Phosphohistidine phosphatase from Campylobacterota poses a problem of mixed chemistry. At the site considered here, positively charged lysines and arginines surround a patch of aromatic and methionine side chains. A binder has to cover that patch while giving the charges partners to replace any water it displaces.

Target sequence: MQLLFIRHAKALSREEWQEDDLLRPLSKDGIKKAKLFFKKFPLMFQIDVIVSSKAVRAVQTAKLLQEVYPNAKYYETSRLNPGATPLKYEEMIERFRSYQNVAFIGHEPDISQTISHLIGCEEANILIKKGSVTQLQGDHIFELTGMIYPKLLRNLEC

Starting minibinder, 77 residues: SGTITSEQLQEFVQRIAENEGNESLDEIAQEFLEEHPDISQDDLIQLLLKIEDALDENPAALADTFAKVFQEILNAQ

Predicted complex (target, then binder):
Amino acid sequence: MQLLFIRHAKALSREEWQEDDLLRPLSKDGIKKAKLFFKKFPLMFQIDVIVSSKAVRAVQTAKLLQEVYPNAKYYETSRLNPGATPLKYEEMIERFRSYQNVAFIGHEPDISQTISHLIGCEEANILIKKGSVTQLQGDHIFELTGMIYPKLLRNLEC
Amino acid sequence: SGTITSEQLQEFVQRIAENEGNESLDEIAQEFLEEHPDISQDDLIQLLLKIEDALDENPAALADTFAKVFQEILNAQ
Repeated sequence: MQLLFIRHAKALSREEWQEDDLLRPLSKDGIKKAKLFFKKFPLMFQIDVIVSSKAVRAVQTAKLLQEVYPNAKYYETSRLNPGATPLKYEEMIERFRSYQNVAFIGHEPDISQTISHLIGCEEANILIKKGSVTQLQGDHIFELTGMIYPKLLRNLEC
Repeated sequence: SGTITSEQLQEFVQRIAENEGNESLDEIAQEFLEEHPDISQDDLIQLLLKIEDALDENPAALADTFAKVFQEILNAQ
């Protein structure tokens, strides 16, 4: 199966948002950049199901992804909220194993810790930028097969 | 259709309650789908996610958690 780990797009800063952190939304700049980035995803990825953290910034990112994949199944779970462990992600991977192409929208450091665990590392030094996508492929043993930052694709706009 | 009935939902909830930790929620769900081929896998996945969200919110109130999940499923149909 293919796994895509997507870190939510740029949110409002802590100075701009003084309410519950789980309600902290994406910035206007974060929305604009995520739309442009996800527009290119069908050239690179198939997505059958989208599974998001229930944090508002993650839901907003996942909804922008769903606009480009209108036929993908869509789910939200508090199990992927900030602080999600590799075990929580493994439980979700098993639940969605019948799907070939699964995308998770989550948070740092949860995503980098989960990727390290899945590829057989104790703690890999992996930089997961906001709005980025990391691709793993495998069955019970996964290999990191790609990582794309939004800014790396800006030179593909002609 | 693939819509879970109230009787099927009660049966599923009863299996979880009687499990005593012997099987995972996913194992229970797989067995349930085999016995109820009219239920879609997507509906059962959504049910599992709602149960987990409710248990995480209030882990001490298992009966209230199942009642809340049951009402949410019926309202969504």

All structures and binding outcomes described here come from computation rather than measurement.

The binder engages mainly through helix 3. Its I45, Q46, L48 and L49 cover a surface formed by target Y75, M92, R95 and F96. Around them, binder D42 pairs with target K73, D53 with target K54, and E52 and D56 with target R79. Binder E52 and D26 form salt bridges to target R95. Each trial alters the running best, initially this design.

## Trial 1: D53F and D56K

With D53F and D56K, predicted binding is far weaker. The original aspartates form salt bridges with target K54 and R79, respectively, and both hydrogen-bond to target S78. Phenylalanine cannot make these bonds, and lysine brings positive charge toward an arginine, so both plausibly contribute. The variant has no reliably modelled binding position and is discarded.

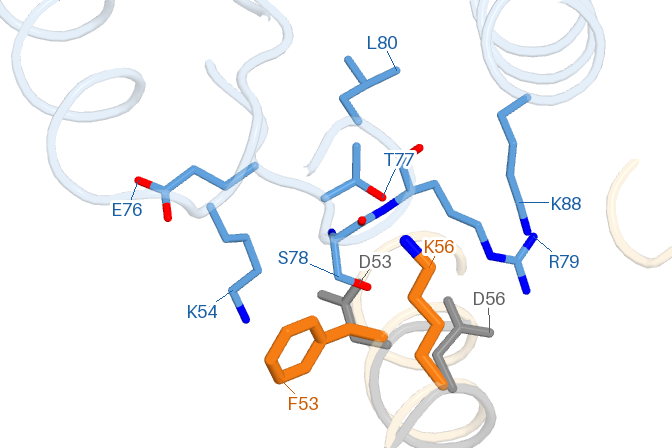
D53F and D56K are overlaid on the earlier pose near target K54, S78 and R79, with old side chains gray, new ones orange and target residues blue. The close-ups each come from a single predicted structure, whose polar contacts are dashed; some don't hold up in repeat predictions, and the text doesn't count them.

## Trial 2: Q41N, D42P, E52R and D56Q

Combining Q41N, D42P, E52R and D56Q has a large negative predicted effect. Three acids that pair with target K73, R79 and R95 disappear, and the glutamine that bonds to target S98 is shortened. New contacts cannot be assigned with confidence. Lost charge pairing is a likely cause, though proline may also disturb helix 3.

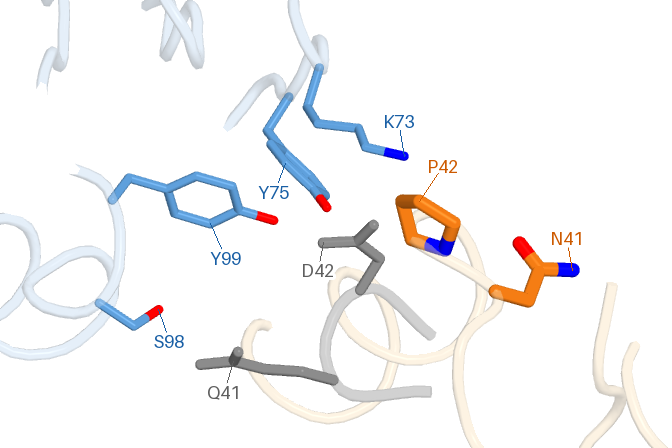
D42P and Q41N are overlaid on the earlier pose beside target K73, Y75, S98 and Y99.

## Trial 3: Q46W, E52V, D53K and D56E

The variant carrying Q46W, E52V, D53K and D56E is predicted to bind much worse. Valine removes the acid between target R79 and R95, lysine puts a like charge by target K54, and tryptophan adds bulk where glutamine rests on target Y75. No dependable complex emerges, and the four effects cannot be separated.

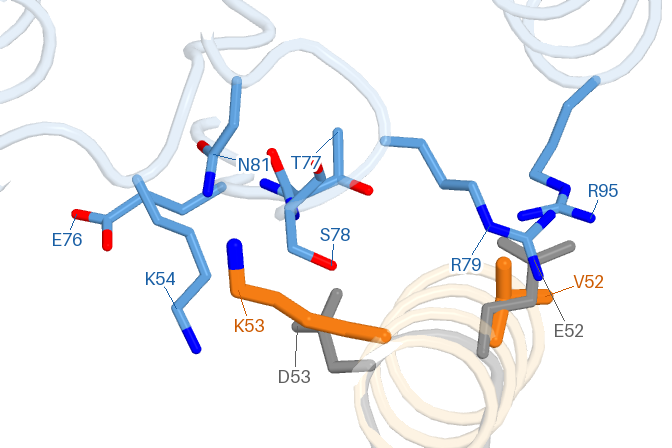
D53K and E52V are superimposed on the earlier pose near target K54, R79 and R95.

## Trial 4: D26N and A76S

Predicted affinity is higher with D26N and A76S. On binder helix 2, D26 makes a salt bridge to target R95. Its replacement lies against that arginine and hydrogen-bonds both to it and to the backbone of target E91. An amide can donate hydrogen bonds as well as accept them, which may explain the gain, although S76, with no steady target contact, is not tested separately. Binder L49 loses its contact with target R95, and E52 its salt bridge to target R79. Both changes enter the running best.

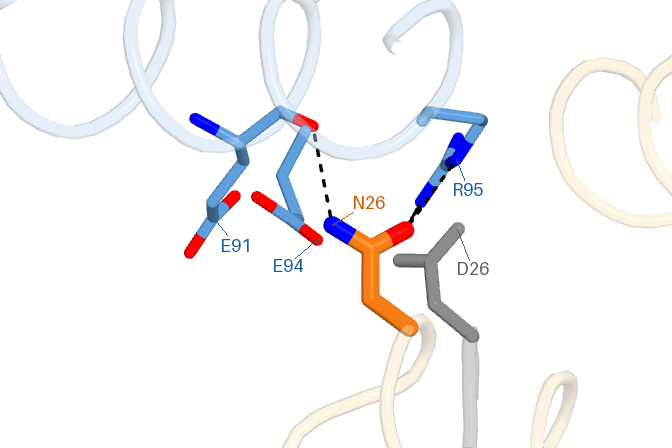
D26N is shown with target E91, E94 and R95.

## Trial 5: E23R and K68I

E23R and K68I leave predicted binding essentially unchanged. Binder position 23 is in a loop and position 68 in helix 4, and neither steadily contacts the target before or after. That probably explains why even a charge reversal is tolerated. Neither change is kept.

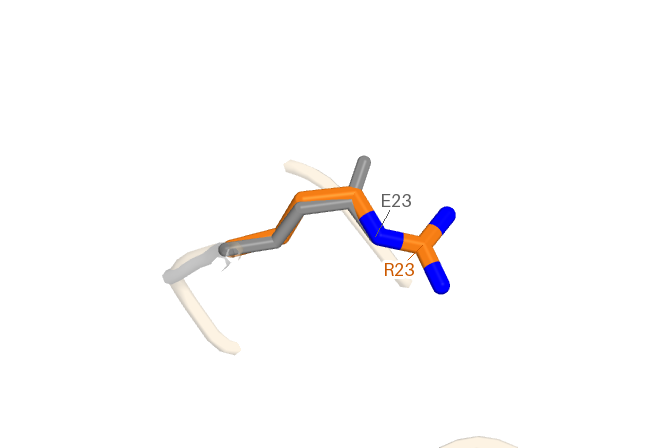
E23R is shown, with no target residue near enough to draw.

## Trial 6: I45Q and D53L

After I45Q and D53L, predicted affinity is far lower. Binder I45 nestles against target Y75, R95 and F96, while D53 bonds to target K54 and S78. The variant cannot be placed reliably, perhaps because it puts a polar group on an oily surface and an oily group among polar partners. The trial 4 design remains the running best.

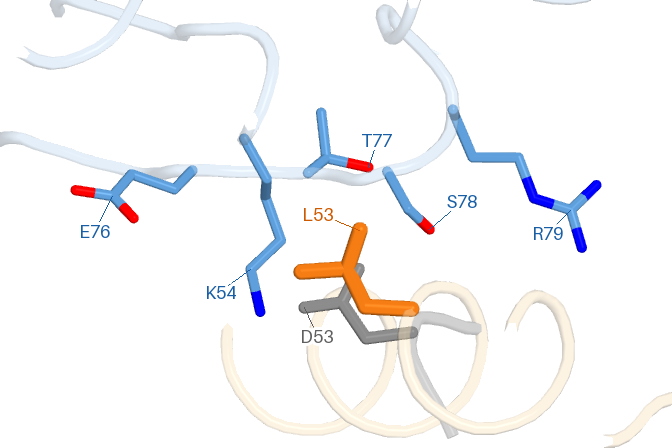
D53L is overlaid on the earlier pose near target K54 and S78.

## Trial 7: D42T and E52D

Predicted binding is greatly reduced by D42T and E52D. Binder D42 pairs with target K73 and hydrogen-bonds to target Y99, while E52 leans on target R79 and pairs with R95. Threonine lacks the charge, and aspartate keeps it on a side chain one carbon shorter. The new geometry is uncertain, so lost charge, lost reach or both could be responsible.

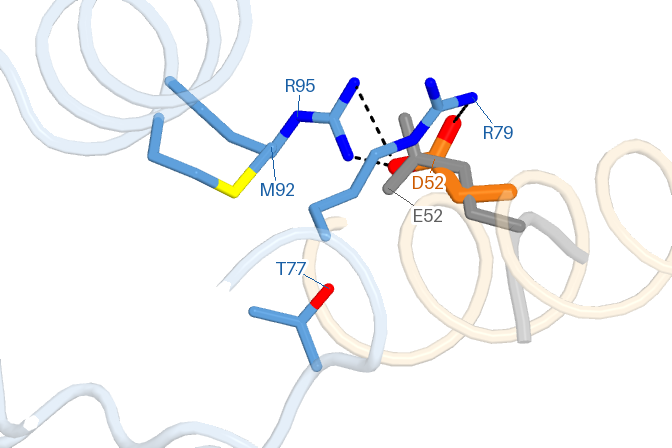
E52D is shown among target T77, R79, M92 and R95.

## Trial 8: E7D, Q41P, D56E and N75D

Together, E7D, Q41P, D56E and N75D have a roughly neutral predicted effect. Proline gives up the hydrogen bond to target S98. The longer acid at binder position 56 leaves target S78 but keeps the salt bridge to R79 and adds one to target K88. The lost bonds therefore seem dispensable or compensated. Binder positions 7 and 75 make no lasting target contact, and none of the changes is retained.

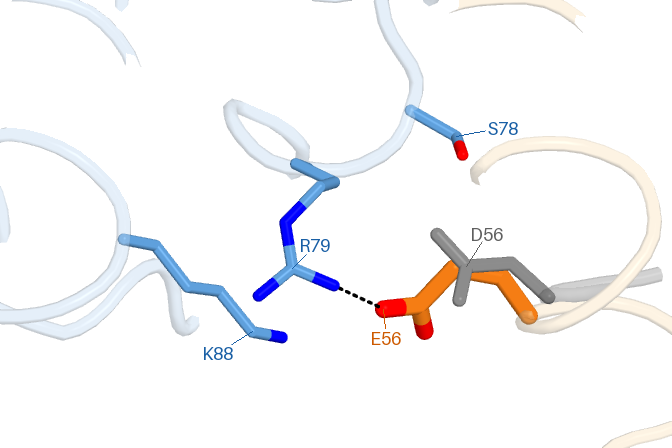
D56E is shown with target S78, R79 and K88.

## Trial 9: E52Q and D53N

E52Q and D53N make predicted binding much weaker. These amides nearly preserve the shapes of the acids but cannot form their salt bridges to target R95 and K54. The variant finds no well-defined position, suggesting that charge itself matters at one or both sites.

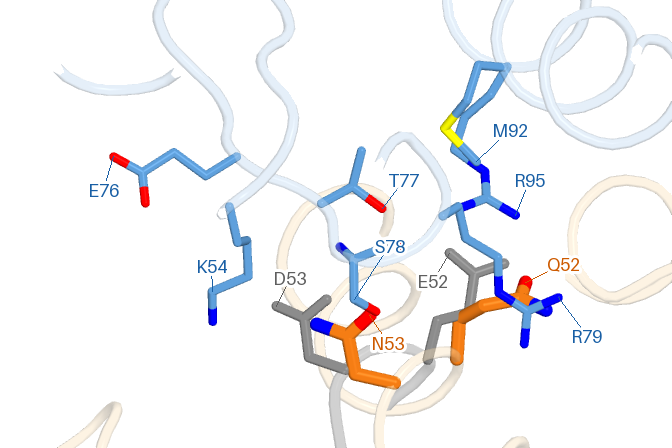
D53N and E52Q are laid onto the earlier pose near target K54, S78, R79 and R95.

## Trial 10: D42R and L49M

With D42R and L49M, the design is predicted to bind far worse. Arginine replaces the acid facing target K73, and methionine replaces a leucine seated on target Y75 and M92. Since methionine remains hydrophobic, repulsion is the simpler explanation, but there is no trustworthy complex or single change to confirm it.

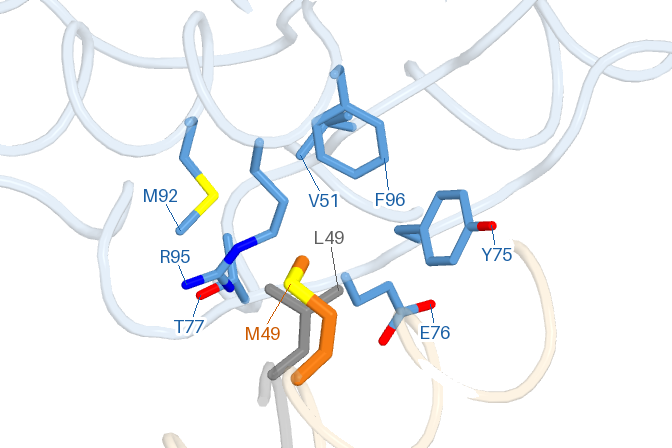
L49M is shown beside target Y75, M92, R95 and F96.

## Trial 11: L48E and D56W

The predicted effect of L48E and D56W is strongly negative. Binder L48 lies along target R95, whose side chain offers a hydrocarbon stem as well as a charge, so an acid need not suit it better. Tryptophan removes the salt bridge to target R79 and may crowd target S78. The resulting contacts are unresolved.

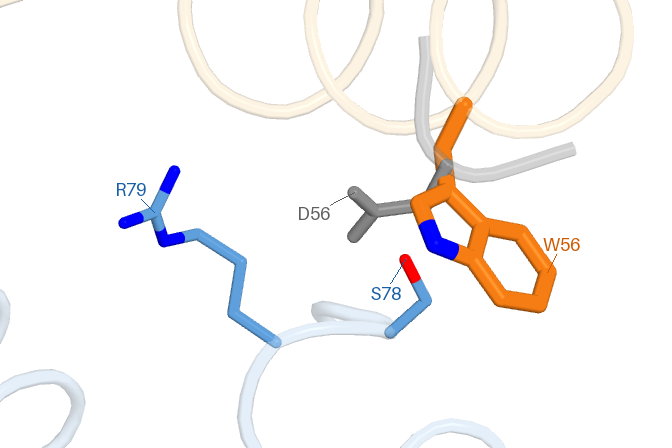
D56W is shown next to target S78 and R79.

## Trial 12: I45R and D56N

I45R and D56N give much lower predicted affinity. Arginine brings positive charge to where isoleucine meets target Y75, R95 and F96, while asparagine neutralizes a partner of target R79. Either could explain why the binder no longer settles convincingly on the site.

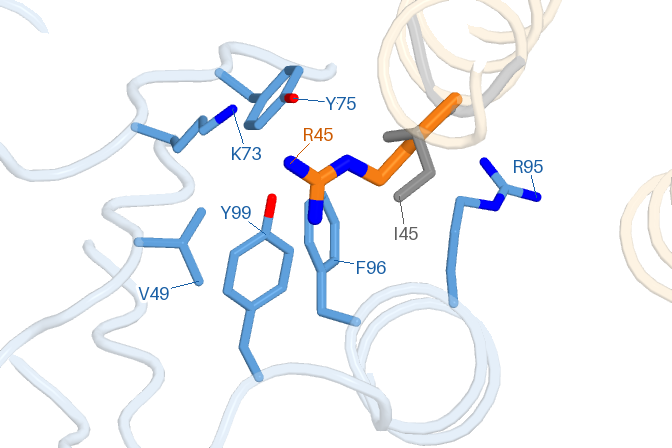
I45R is overlaid on the earlier pose among target Y75, R95 and F96.

## Trial 13: F12L, E18A, A60G and E72K

Predicted binding is improved by F12L, E18A, A60G and E72K. The first two lie in binder helix 1, the third in a loop and the fourth in helix 4. None steadily touches the target before or after, so contacts do not explain the gain. All four join D26N and A76S in the running best.

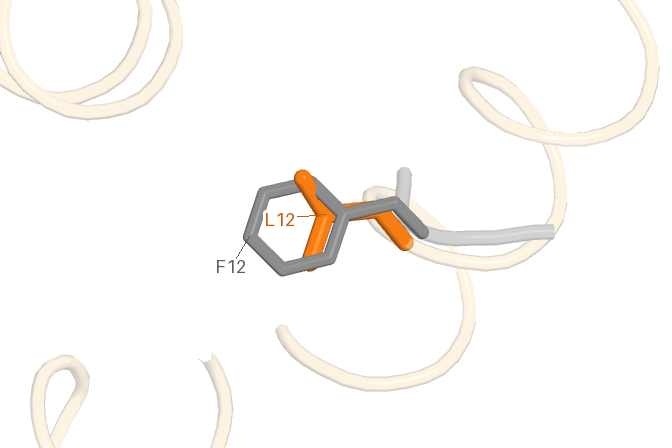
F12L is shown, with no target residue within drawing range.

## Trial 14: Q46I, L48Q, L49H and D53Y

With Q46I, L48Q, L49H and D53Y, predicted binding is sharply reduced. The first three alter the binder surface covering target Y75, M92 and R95, replacing two leucines with polar residues. Tyrosine also removes the charge facing target K54. No reliable arrangement is found, and both packing and charge pairing probably suffer.

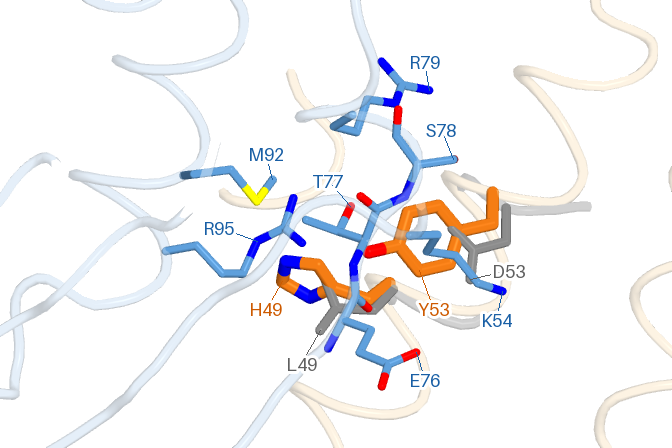
L49H and D53Y are superimposed on the earlier pose near target K54, S78, M92 and R95.

## Trial 15: L25N and K50W

Predicted binding is far stronger with L25N and K50W. Binder L25 only grazes target R95, N25 brushes both R79 and R95, and binder position 50 has no steady target contact in either form. Nearby, binder L49 regains its packing against target R95, and E52 its salt bridge to target R79. Hydrogen bonds from binder Q41 to target S98 and from D56 to target S78 are lost.

The changes may act indirectly by adjusting how helix 3 sits. However, the starting design also has the regained contacts, so these are at most a partial explanation. Both changes are carried into the running best.

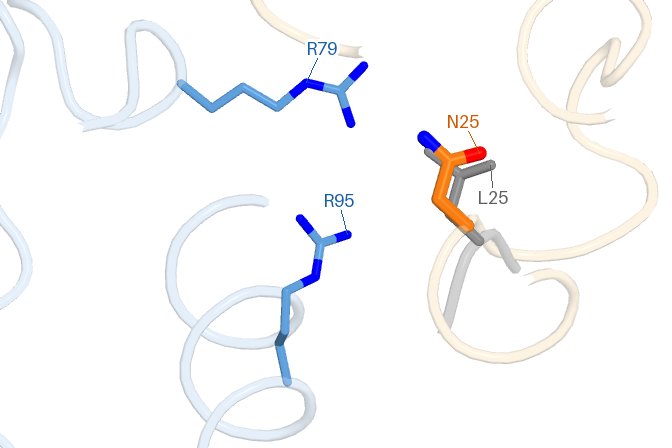
L25N is shown with target R79 and R95.

## Trial 16: Q41H, I45F, L48F and E52D

Q41H, I45F, L48F and E52D have a large negative predicted effect. Binder Q41 now scarcely reaches target S98, but I45 and L48 both rest against target R95, where rings may be too bulky. Shortening binder E52 could also break its salt bridges to target R79 and R95. Without a dependable complex, both explanations remain tentative.

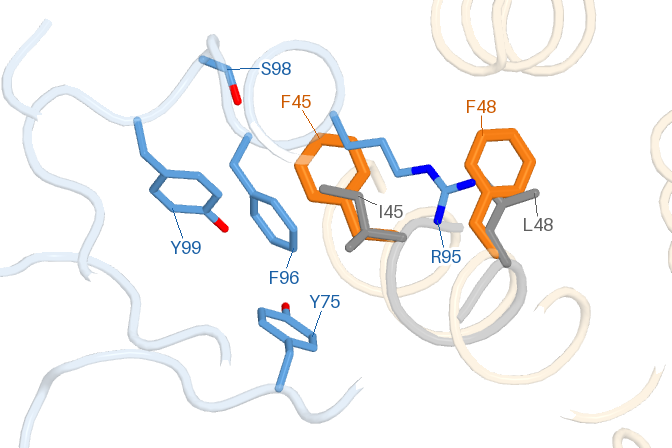
I45F and L48F are shown near target Y75, R95 and F96.

## Trial 17: L48F and E52H

The design with L48F and E52H is predicted to bind much worse. Histidine cannot supply the negative charge that links target R79 and R95, and phenylalanine may fit against R95 less well than leucine. The variant's placement is uncertain. Because L48F again accompanies a change at binder position 52, its own cost is unknown.

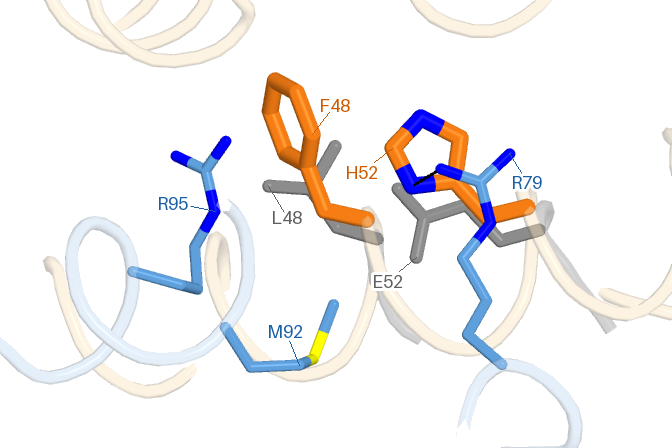
E52H and L48F are shown with target R79, M92 and R95.

## Trial 18: L48Y and D56P

Predicted affinity is far lower with L48Y and D56P. Tyrosine puts a large ring where leucine meets target R95. Proline removes a salt bridge to target R79 and, lacking a backbone amide hydrogen, may distort helix 3. No clear binding position results, and the changes are dropped.

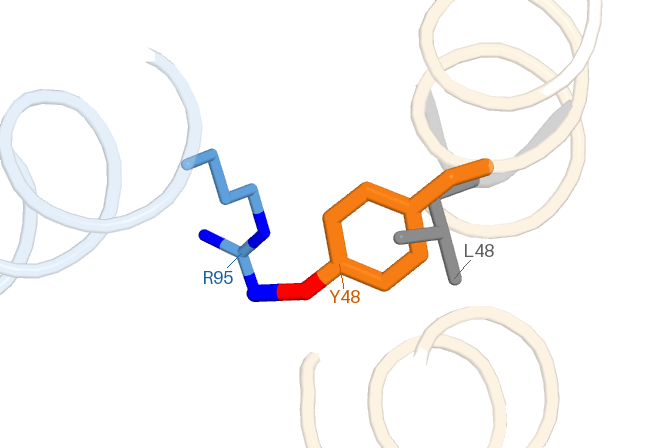
L48Y is shown beside target R95.

## What this target wants from a binder

The overall best is the trial 15 design, which is predicted to bind far better than the start and has a confidently modelled interface. It carries F12L, E18A, L25N, D26N, K50W, A60G, E72K and A76S.

Final sequence: SGTITSEQLQELVQRIAANEGNESNNEIAQEFLEEHPDISQDDLIQLLLWIEDALDENPGALADTFAKVFQKILNSQ

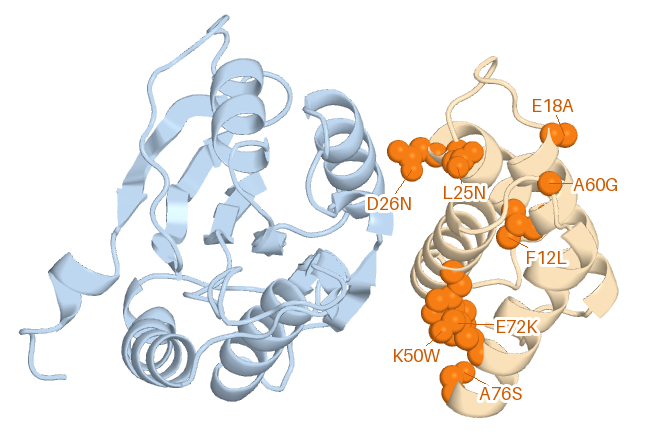
The whole final complex shows the target in pale blue, the binder in pale orange and side chains that differ from the start as orange spheres.

The predictions favor a helix with an aliphatic centre and acidic flanks. Binder I45, L48 and L49, assisted by Q46, cover target Y75, M92, R95 and F96. Binder D42 faces target K73, E52 spans target R79 and R95, and D53 engages target K54 and S78. Binder position 56 appears to accept either acid opposite target R79, while position 41 seems less demanding. On helix 2, the favored design has an asparagine at position 26, bonding to target R95 and the E91 backbone.

The predictions disfavor combinations that neutralize or reverse the interface acids of helix 3, shorten E52, or put polar or aromatic side chains in the aliphatic centre. Since every trial combines changes, these preferences for individual positions are inferences. The predicted gains all come from preserving the contact face of helix 3 while altering residues at its edge or elsewhere in the binder.